A minibinder for a fungal DUF659 domain

A protein surface that mixes nonpolar side chains, charged groups and exposed backbone poses a problem of compensation, since a partner must repay the loss of water from each polar group it covers. The target here, a DUF659 domain-containing protein from Agaricomycetes, presented such a surface across several strands and loops. All structures and binding outcomes below were computed, and none was measured.

Target sequence: MPGSKQLSGRILNEEAEKVIEGMKPKVNNRFVTGQCDGWKNIVKSSIITSTINVEHIPYLLNTCNISDKPKMAKNLLEIVLGEIKYATEVLKVKIVAWCTDVGGDSAKMRWLLVQKFPHLIVVDCWAHQVNLISKY

Starting binder sequence: SEAKMNELESELIAEVNRVRRQMELKYPQFSLVSVTIERHYRAVTADIDYINKKGETVPIYIHFELSEEEYNQ

In silico complex, binder last:
């Protein structure tokens, strides 16, 4: 067990690490759509949640509080770039598309994202997934 | 409301078509397999499945959703 003065934080970090290690074999080398979605929690803090979708199964990557940051395009871009880097380098996924609506100047941020990753399909949405079956 | 859901679905279909045009430009070697659009409570989703030359599935997922307030207008 961790030490008493860092018990909750250390346990949460260890649980996060277990979730990540369990996720890796499920998503490794798969094509994914990534998402960042902005929302306000019950105390009105601005939160960004990021996920990846692998063949219709969503995996939570991160939740972060951005209430203390201006929602300028460059700040939003830095957050999304961090999530892309994590998904690519740690989870080893192949990102095809990225879907963002995190408030603020998201349209300019999406434009900047396309300039940085010309092959990335940048999607206009603030969504979670589901998915299933072909009909065509 | 039903009218709001119809509008949301129309917006989703437009985004699906925009994504397909981008895929044709950026990944002409991928083949479209299917587009599945589903309506849920206050939400519409699209799964756009491509297959690459190796036979690997390349899924693109889109989710549009209304807040409860928007839905009830």
């Amino acid at each position: 067990m961790p030490g008493s003065k860092q018990l909750s934080g250390r346990i949460l970090n260890e649980e996060a690490e277990k979730v990540i290690e369990g996720m890796k074999p499920k998503v490794n080398n798969r094509f994914v759509t990534g998402q960042c979605d902005g929302w306000k929690n019950i105390v009105k803090s601005s939160i960004i949640t990021s996920t990846i979708n692998v063949e219709h199964i969503p995996y939570l990557l991160n939740t972060c509080n951005i209430s203390d940051k201006p929602k300028m395009a460059k700040n939003l871009l830095e957050i999304v770039l961090g999530e892309i880097k994590y998904a690519t380098e740690v989870l080893k996924v192949k990102i095809v598309a990225w879907c963002t609506d995190v408030g603020g100047d998201s349209a300019k941020m999406r434009w900047l994202l396309v300039q940085k990753f010309p092959h990335l399909i940048v999607v206009d949405c603030w969504a979670h997934q589901v998915n299933l079956i072909s009909k065509y | 409301s039903e009218a709001k859901m119809n509008e949301l679905e129309s917006e989703l279909i437009a985004e699906v078509n925009r994504v397909r045009r981008q895929m044709e430009l950026k990944y002409p070697q991928f083949s479209l397999v299917s587009v599945t659009i589903e309506r849920h409570y206050r939400a519409v989703t699209a799964d756009i499945d491509y297959i690459n030359k190796k036979g690997e599935t390349v899924p693109i997922y889109i989710h549009f959703e209304l807040s409860e307030e928007e839905y009830n207008q």

The 73-residue binder met the target mainly through its first helix, the following loop and its third strand. Each variant was made by editing the current lead, the best binder so far, and was compared with it.

The first variant combined Tyr27 to His with Phe64 to His and was predicted to bind far less tightly than the starting design. Tyr27 had hydrogen-bonded to the backbone of target His119 and rested against target Ile121, while Phe64 had touched target Cys125. No reliable binding arrangement emerged, and the pair alone could not show which edit was responsible.

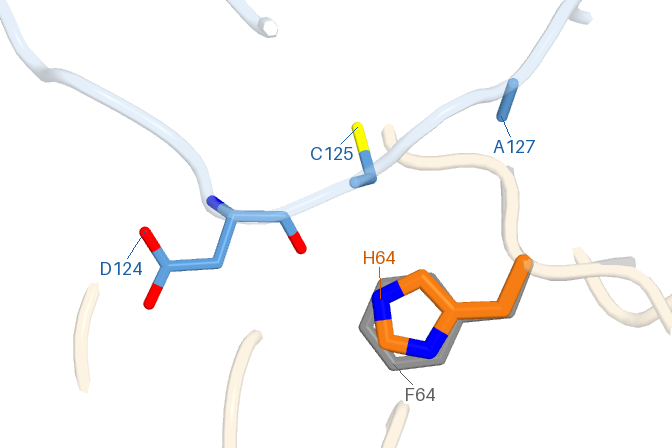
Phe64 to His, overlaid on the earlier pose near target Asp124, Cys125 and Ala127, with the old side chain gray, the new one orange and target residues blue. The close-ups each come from a single predicted structure, whose polar contacts are dashed; the text goes by what most predictions agree on, which may be fewer bonds.

Predicted affinity after Glu15 to Phe was greatly reduced. This first-helix glutamate had lain against target Val123 and Asp124, hydrogen-bonding to the latter's backbone despite their like charges. A phenyl ring cannot make that bond and may also have been too bulky.

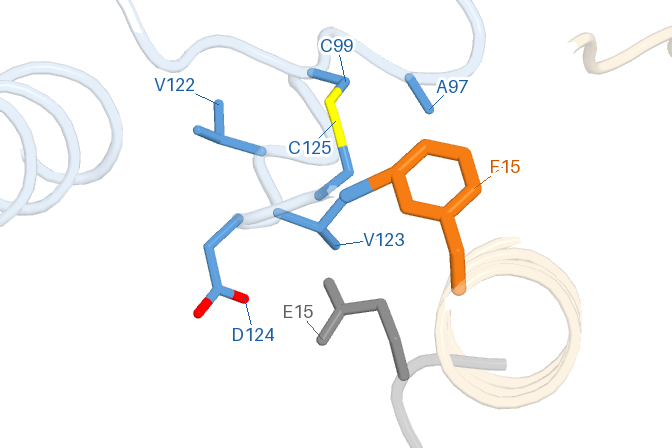
Glu15 to Phe beside target Val122, Val123, Asp124 and Cys125.

Met23 to Glu gave a binder expected to be much looser. From the first helix, methionine had covered target Val96 and Ile121. Burying a carboxylate against these hydrocarbon side chains probably cost hydration with nothing in return.

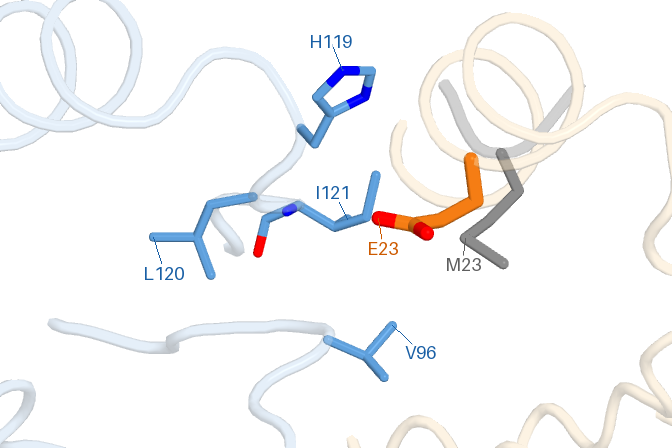
Met23 to Glu, overlaid on the earlier pose near target Val96 and Ile121.

After Val19 to Glu, modelled binding deteriorated sharply. Val19, a helical turn from Met23, had also rested on target Ile121, suggesting that the same nonpolar patch was rejecting a charge.

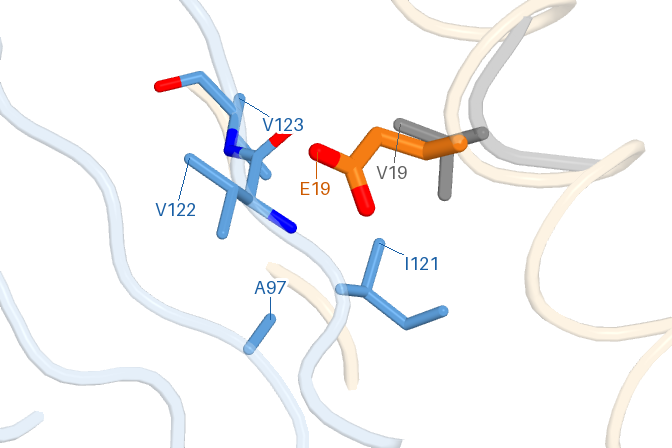
Val19 to Glu, overlaid on the earlier pose near target Ile121 and Val123.

With Tyr27 to His and Tyr61 to His, the binder was predicted to hold the target far more loosely. Tyr61, in the third strand, had touched target Asn53 and formed a backbone hydrogen bond to target Thr33. Histidine could in principle keep that bond, but at position 27 it might fall short of target His119. The two effects were not separated.

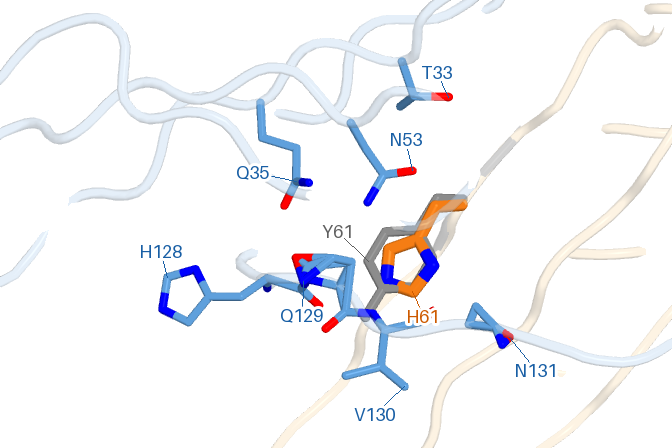
Tyr61 to His, overlaid on the earlier pose near target Thr33 and Asn53.

Under Phe64 to His alone, computed binding was far better, and this variant became the current lead. The third-strand residue traded its contact with target Cys125 for a hydrogen bond to the backbone of target Asp124 and packing against target Trp126. An imidazole, both flat and polar, apparently suited this loop. The result also implicated Tyr27 to His in the first variant's loss.

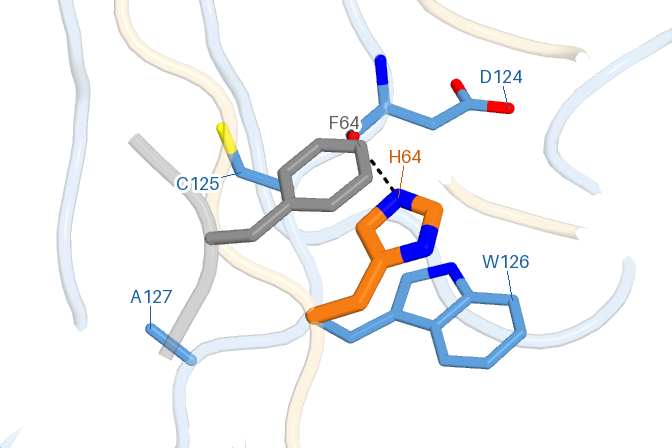
Phe64 to His beside target Asp124, Cys125 and Trp126.

Taken together, Ala43 to Val and Ile60 to Tyr were predicted to weaken binding greatly relative to the new lead. Ala43 had made no lasting target contact, whereas Ile60 had sat against target Ala97. Tyrosine may have overfilled that space, although valine could also have disturbed the binder's second strand.

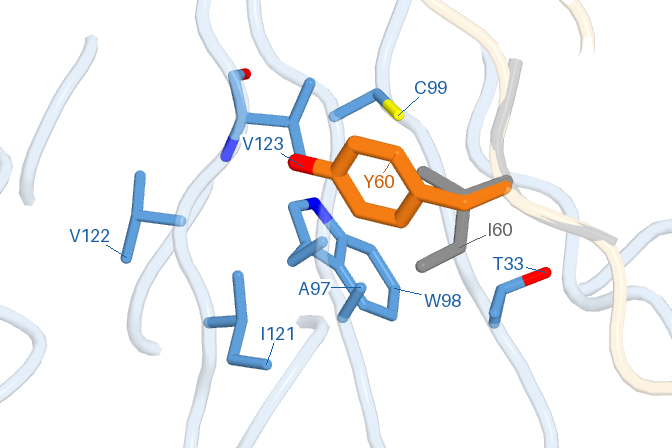
Ile60 to Tyr, overlaid on the earlier pose near target Ala97, Ile121 and Val123.

Computed affinity after Gly55 to Tyr and Glu56 to Met was essentially unchanged, and neither edit was kept. The tyrosine only grazed target Glu55, while methionine replaced a salt bridge to target Arg30 with packing against the same residue. Gains and losses may have cancelled.

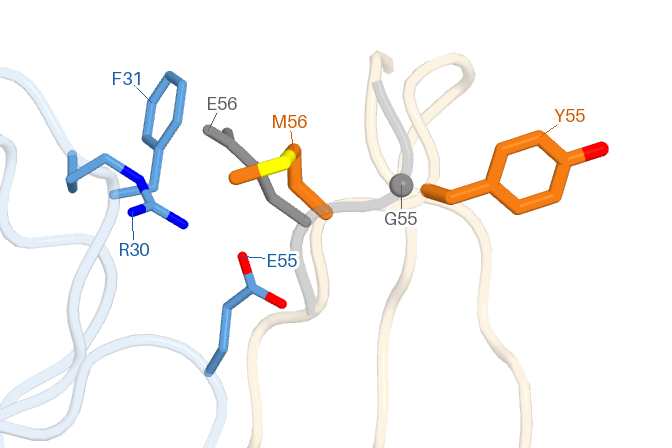
Gly55 to Tyr and Glu56 to Met beside target Arg30, Phe31 and Glu55.

Thr57 to Ile left a binder modelled as far looser. This third-strand threonine had only brushed target Glu55 and His56, so its contacts did not explain the loss.

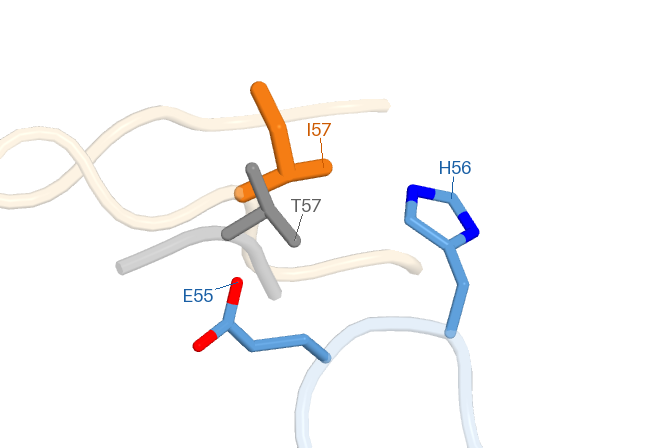
Thr57 to Ile, overlaid on the earlier pose near target Glu55 and His56.

Following Tyr27 to His and His64 to Arg, predicted binding deteriorated severely. In the current lead, Tyr27 had hydrogen-bonded to the target backbone at Ile95 and His119, and His64 to that at Asp124. Both rings had also supplied packing, so either replacement could have done the damage.

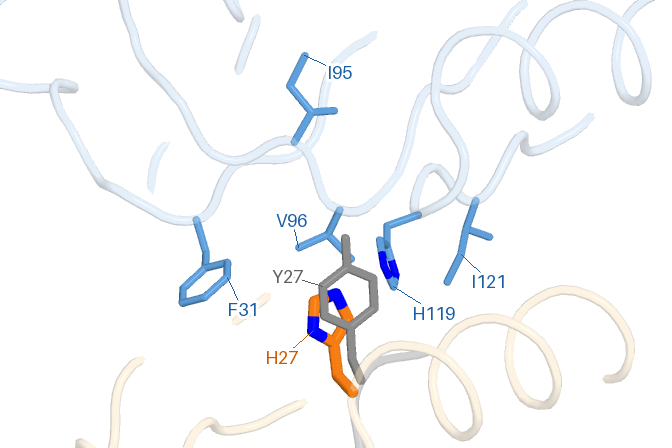
Tyr27 to His, overlaid on the earlier pose near target Ile95, Val96, His119 and Ile121.

With Phe30 to His, the binder was expected to hold the target much more loosely. This loop phenylalanine had leaned on target Phe31, and a smaller, more polar ring was presumably a poorer partner for it.

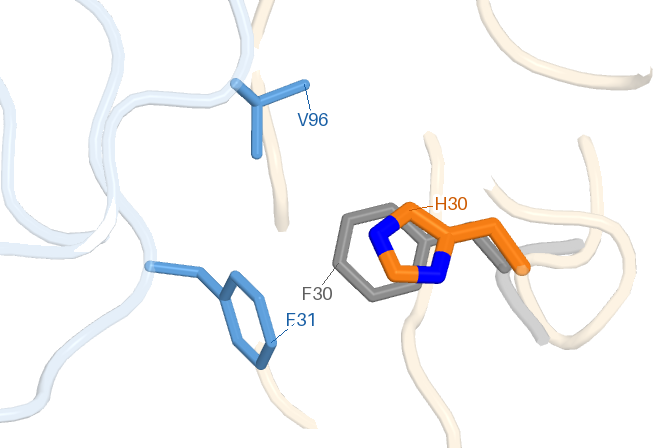
Phe30 to His, overlaid on the earlier pose near target Phe31 and Val96.

Under His40 to Tyr and Val58 to Asn, modelled binding was far worse. His40 had no persistent contact with the target, but Val58 had met target Val96. An amide on that nonpolar surface was a plausible cause, though neither edit was tested alone.

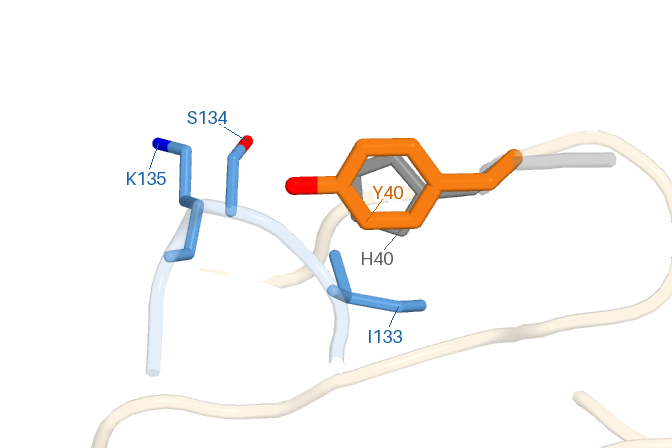
His40 to Tyr, overlaid on the earlier pose near target Ile133, Ser134 and Lys135.

The Met23 to Lys variant was predicted to bind far less tightly than the current lead. As with glutamate, no dependable complex was obtained. Since both charges fared badly, target Val96 and Ile121 seemed to require a nonpolar neighbour.

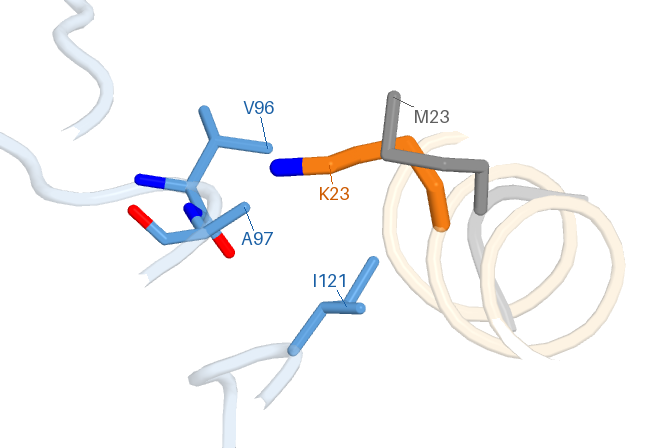
Met23 to Lys, overlaid on the earlier pose near target Val96, Ala97 and Ile121.

Predicted affinity after Pro59 to Thr and His63 to Tyr improved, and both edits joined His64 in the current lead. Thr59 kept the backbone hydrogen bond to target Thr33, gave up packing against target Glu55 and added a hydrogen bond to target His56. Tyr63 kept the backbone pairing with target Trp126, but exchanged contacts with target Ala127 and Ile133 for target Cys99, Cys125 and Trp126, and hydrogen-bonded to target Asp37.

Elsewhere, binder His64 and Glu65 gained hydrogen bonds to target Trp126 and His128, respectively, and binder Val58 met target Phe31, while binder Val19 lost touch with target Val123. Both new hydroxyl groups appeared to have found partners, so neither edit could claim sole credit.

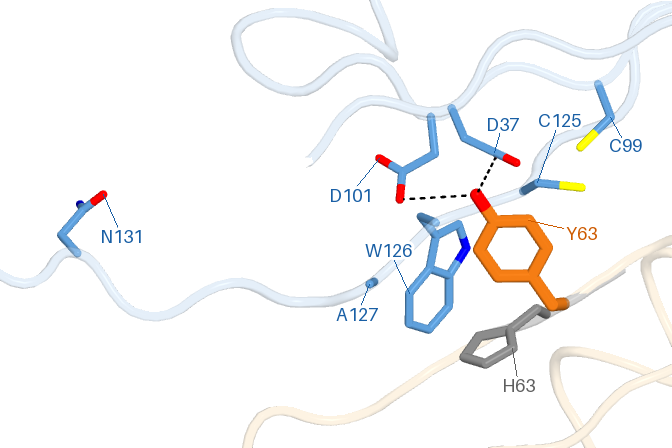
His63 to Tyr beside target Asp37, Cys99, Cys125 and Trp126.

Val19 to Glu, tried on this lead, gave a binder computed to be far looser. Valine had still been resting on target Ile121, and the added bonds along the strand apparently could not offset a charge there.

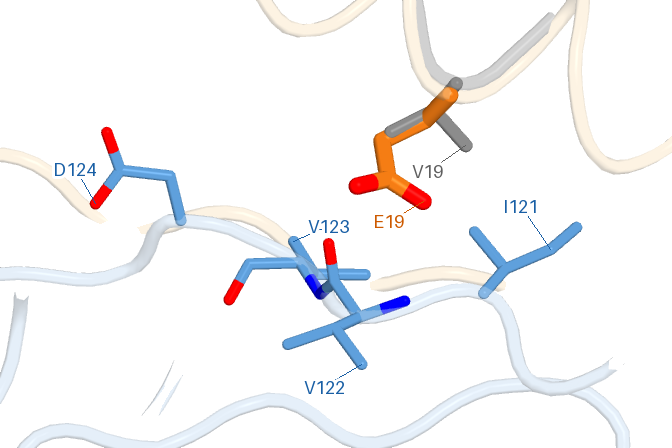
Val19 to Glu, overlaid on the earlier pose near target Ile121, Val123 and Asp124.

After Glu56 to Gly and Glu69 to Ala, predicted binding deteriorated. Glu56 had lain against target Phe31, whereas glycine merely skimmed target Glu55; position 69 had no steady contact either way. Binder Lys26 and Asp49 lost hydrogen bonds to target Leu120 and His56, respectively, and binder Tyr63 left target Cys99. Glycine may have slackened the third strand, but its effect was not isolated.

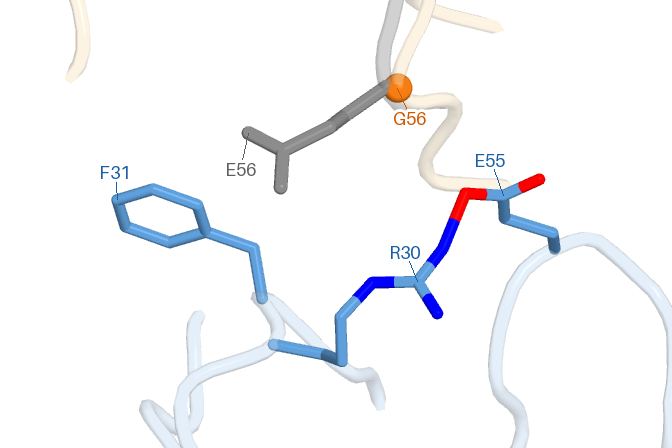
Glu56 to Gly beside target Arg30, Phe31 and Glu55.

With Glu15 to Gly and Leu66 to Gly, the binder was modelled as holding the target more loosely. Position 15 lost its hold on target Asp124, while position 66 remained marginal. Binder Arg18, Val19 and Glu70 also lost contacts with target Val122, Ile121 and His128, respectively, as might happen if the glycines made both regions more mobile.

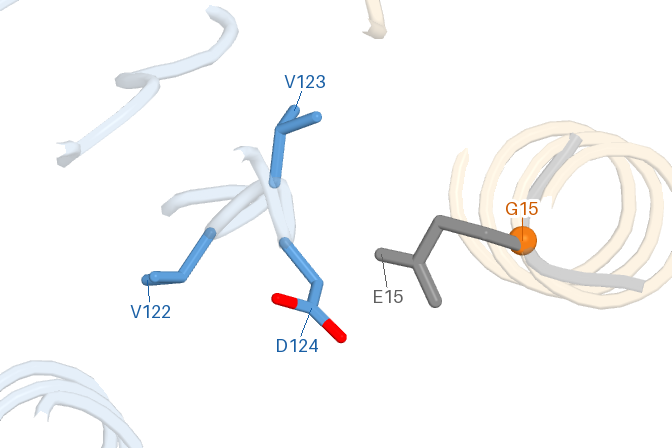
Glu15 to Gly beside target Val122, Val123 and Asp124.

Under Tyr27 to Arg, computed binding was far worse, with no convincing placement of the binder. Tyrosine had covered target Val96 and Ile121 while bonding to the target backbone at Ile95 and His119. A flexible, charged side chain probably could not do both jobs as well.

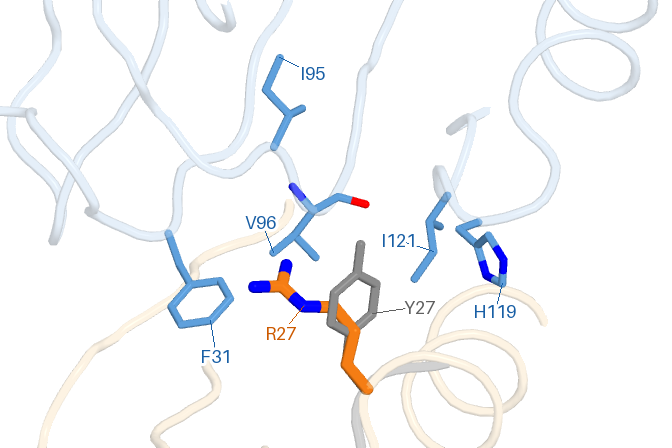
Tyr27 to Arg, overlaid on the earlier pose near target Ile95, Val96, His119 and Ile121.

The variant pairing Glu15 to Gln with Tyr27 to Arg was predicted to bind less tightly than the current lead. Gln15 preserved the contacts with target Asp124 without the like charge. Arg27 reached target Ile95 and Val96 but missed target His119 and Ile121. Binder Lys26 and Val58 gained packing, while binder Arg18 and His64 lost hydrogen bonds to target Val122 and Trp126, respectively. The loss was milder than with Arg27 alone, perhaps because glutamine relieved repulsion, although it was never tried by itself.

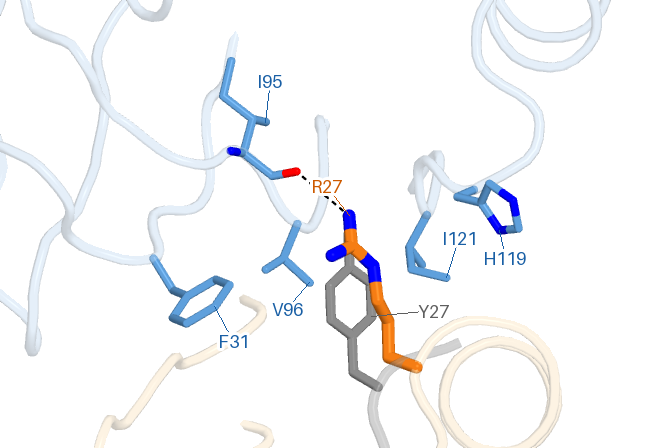
Tyr27 to Arg beside target Ile95, Val96, His119 and Ile121.

The best design overall carried Pro59 to Thr, His63 to Tyr and Phe64 to His. Its interface was modelled with confidence, and its predicted binding was far better than that of the start.

Final binder sequence: SEAKMNELESELIAEVNRVRRQMELKYPQFSLVSVTIERHYRAVTADIDYINKKGETVTIYIYHELSEEEYNQ

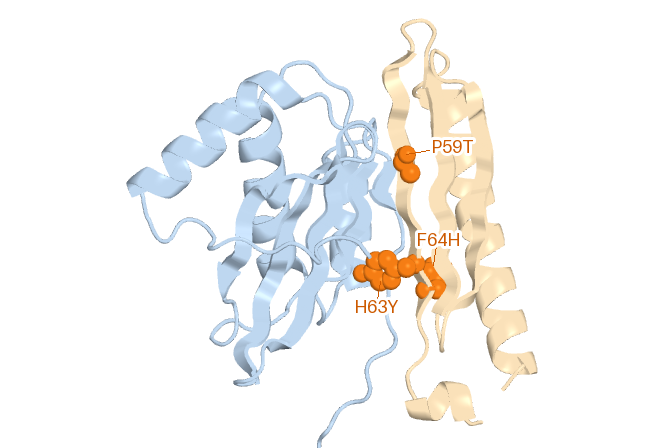
The final complex, with the target pale blue, the binder pale orange and side chains that differ from the start as orange spheres.

The predictions favored a binder that covered target Phe31, Val96, Ala97 and Ile121 with nonpolar side chains, supplied by Val19, Met23, Phe30, Val58 and Ile60, together with a tyrosine at position 27 that could both pack and bond to backbone. Around that patch they favored hydrogen-bonding groups: histidine at 64 for target Asp124 and Trp126, threonine at 59 and tyrosine at 63 as a pair for target His56 and Asp37, and a polar side chain at 15 able to reach the backbone of target Asp124. They disfavored charge at binder positions 19, 23 and 27, histidine at 27 or 30, phenylalanine at 15 and isoleucine at 57. Less certainly, because the edits came in pairs, they also argued against extra bulk at 60, polarity at 58 and glycine at 15 or 56.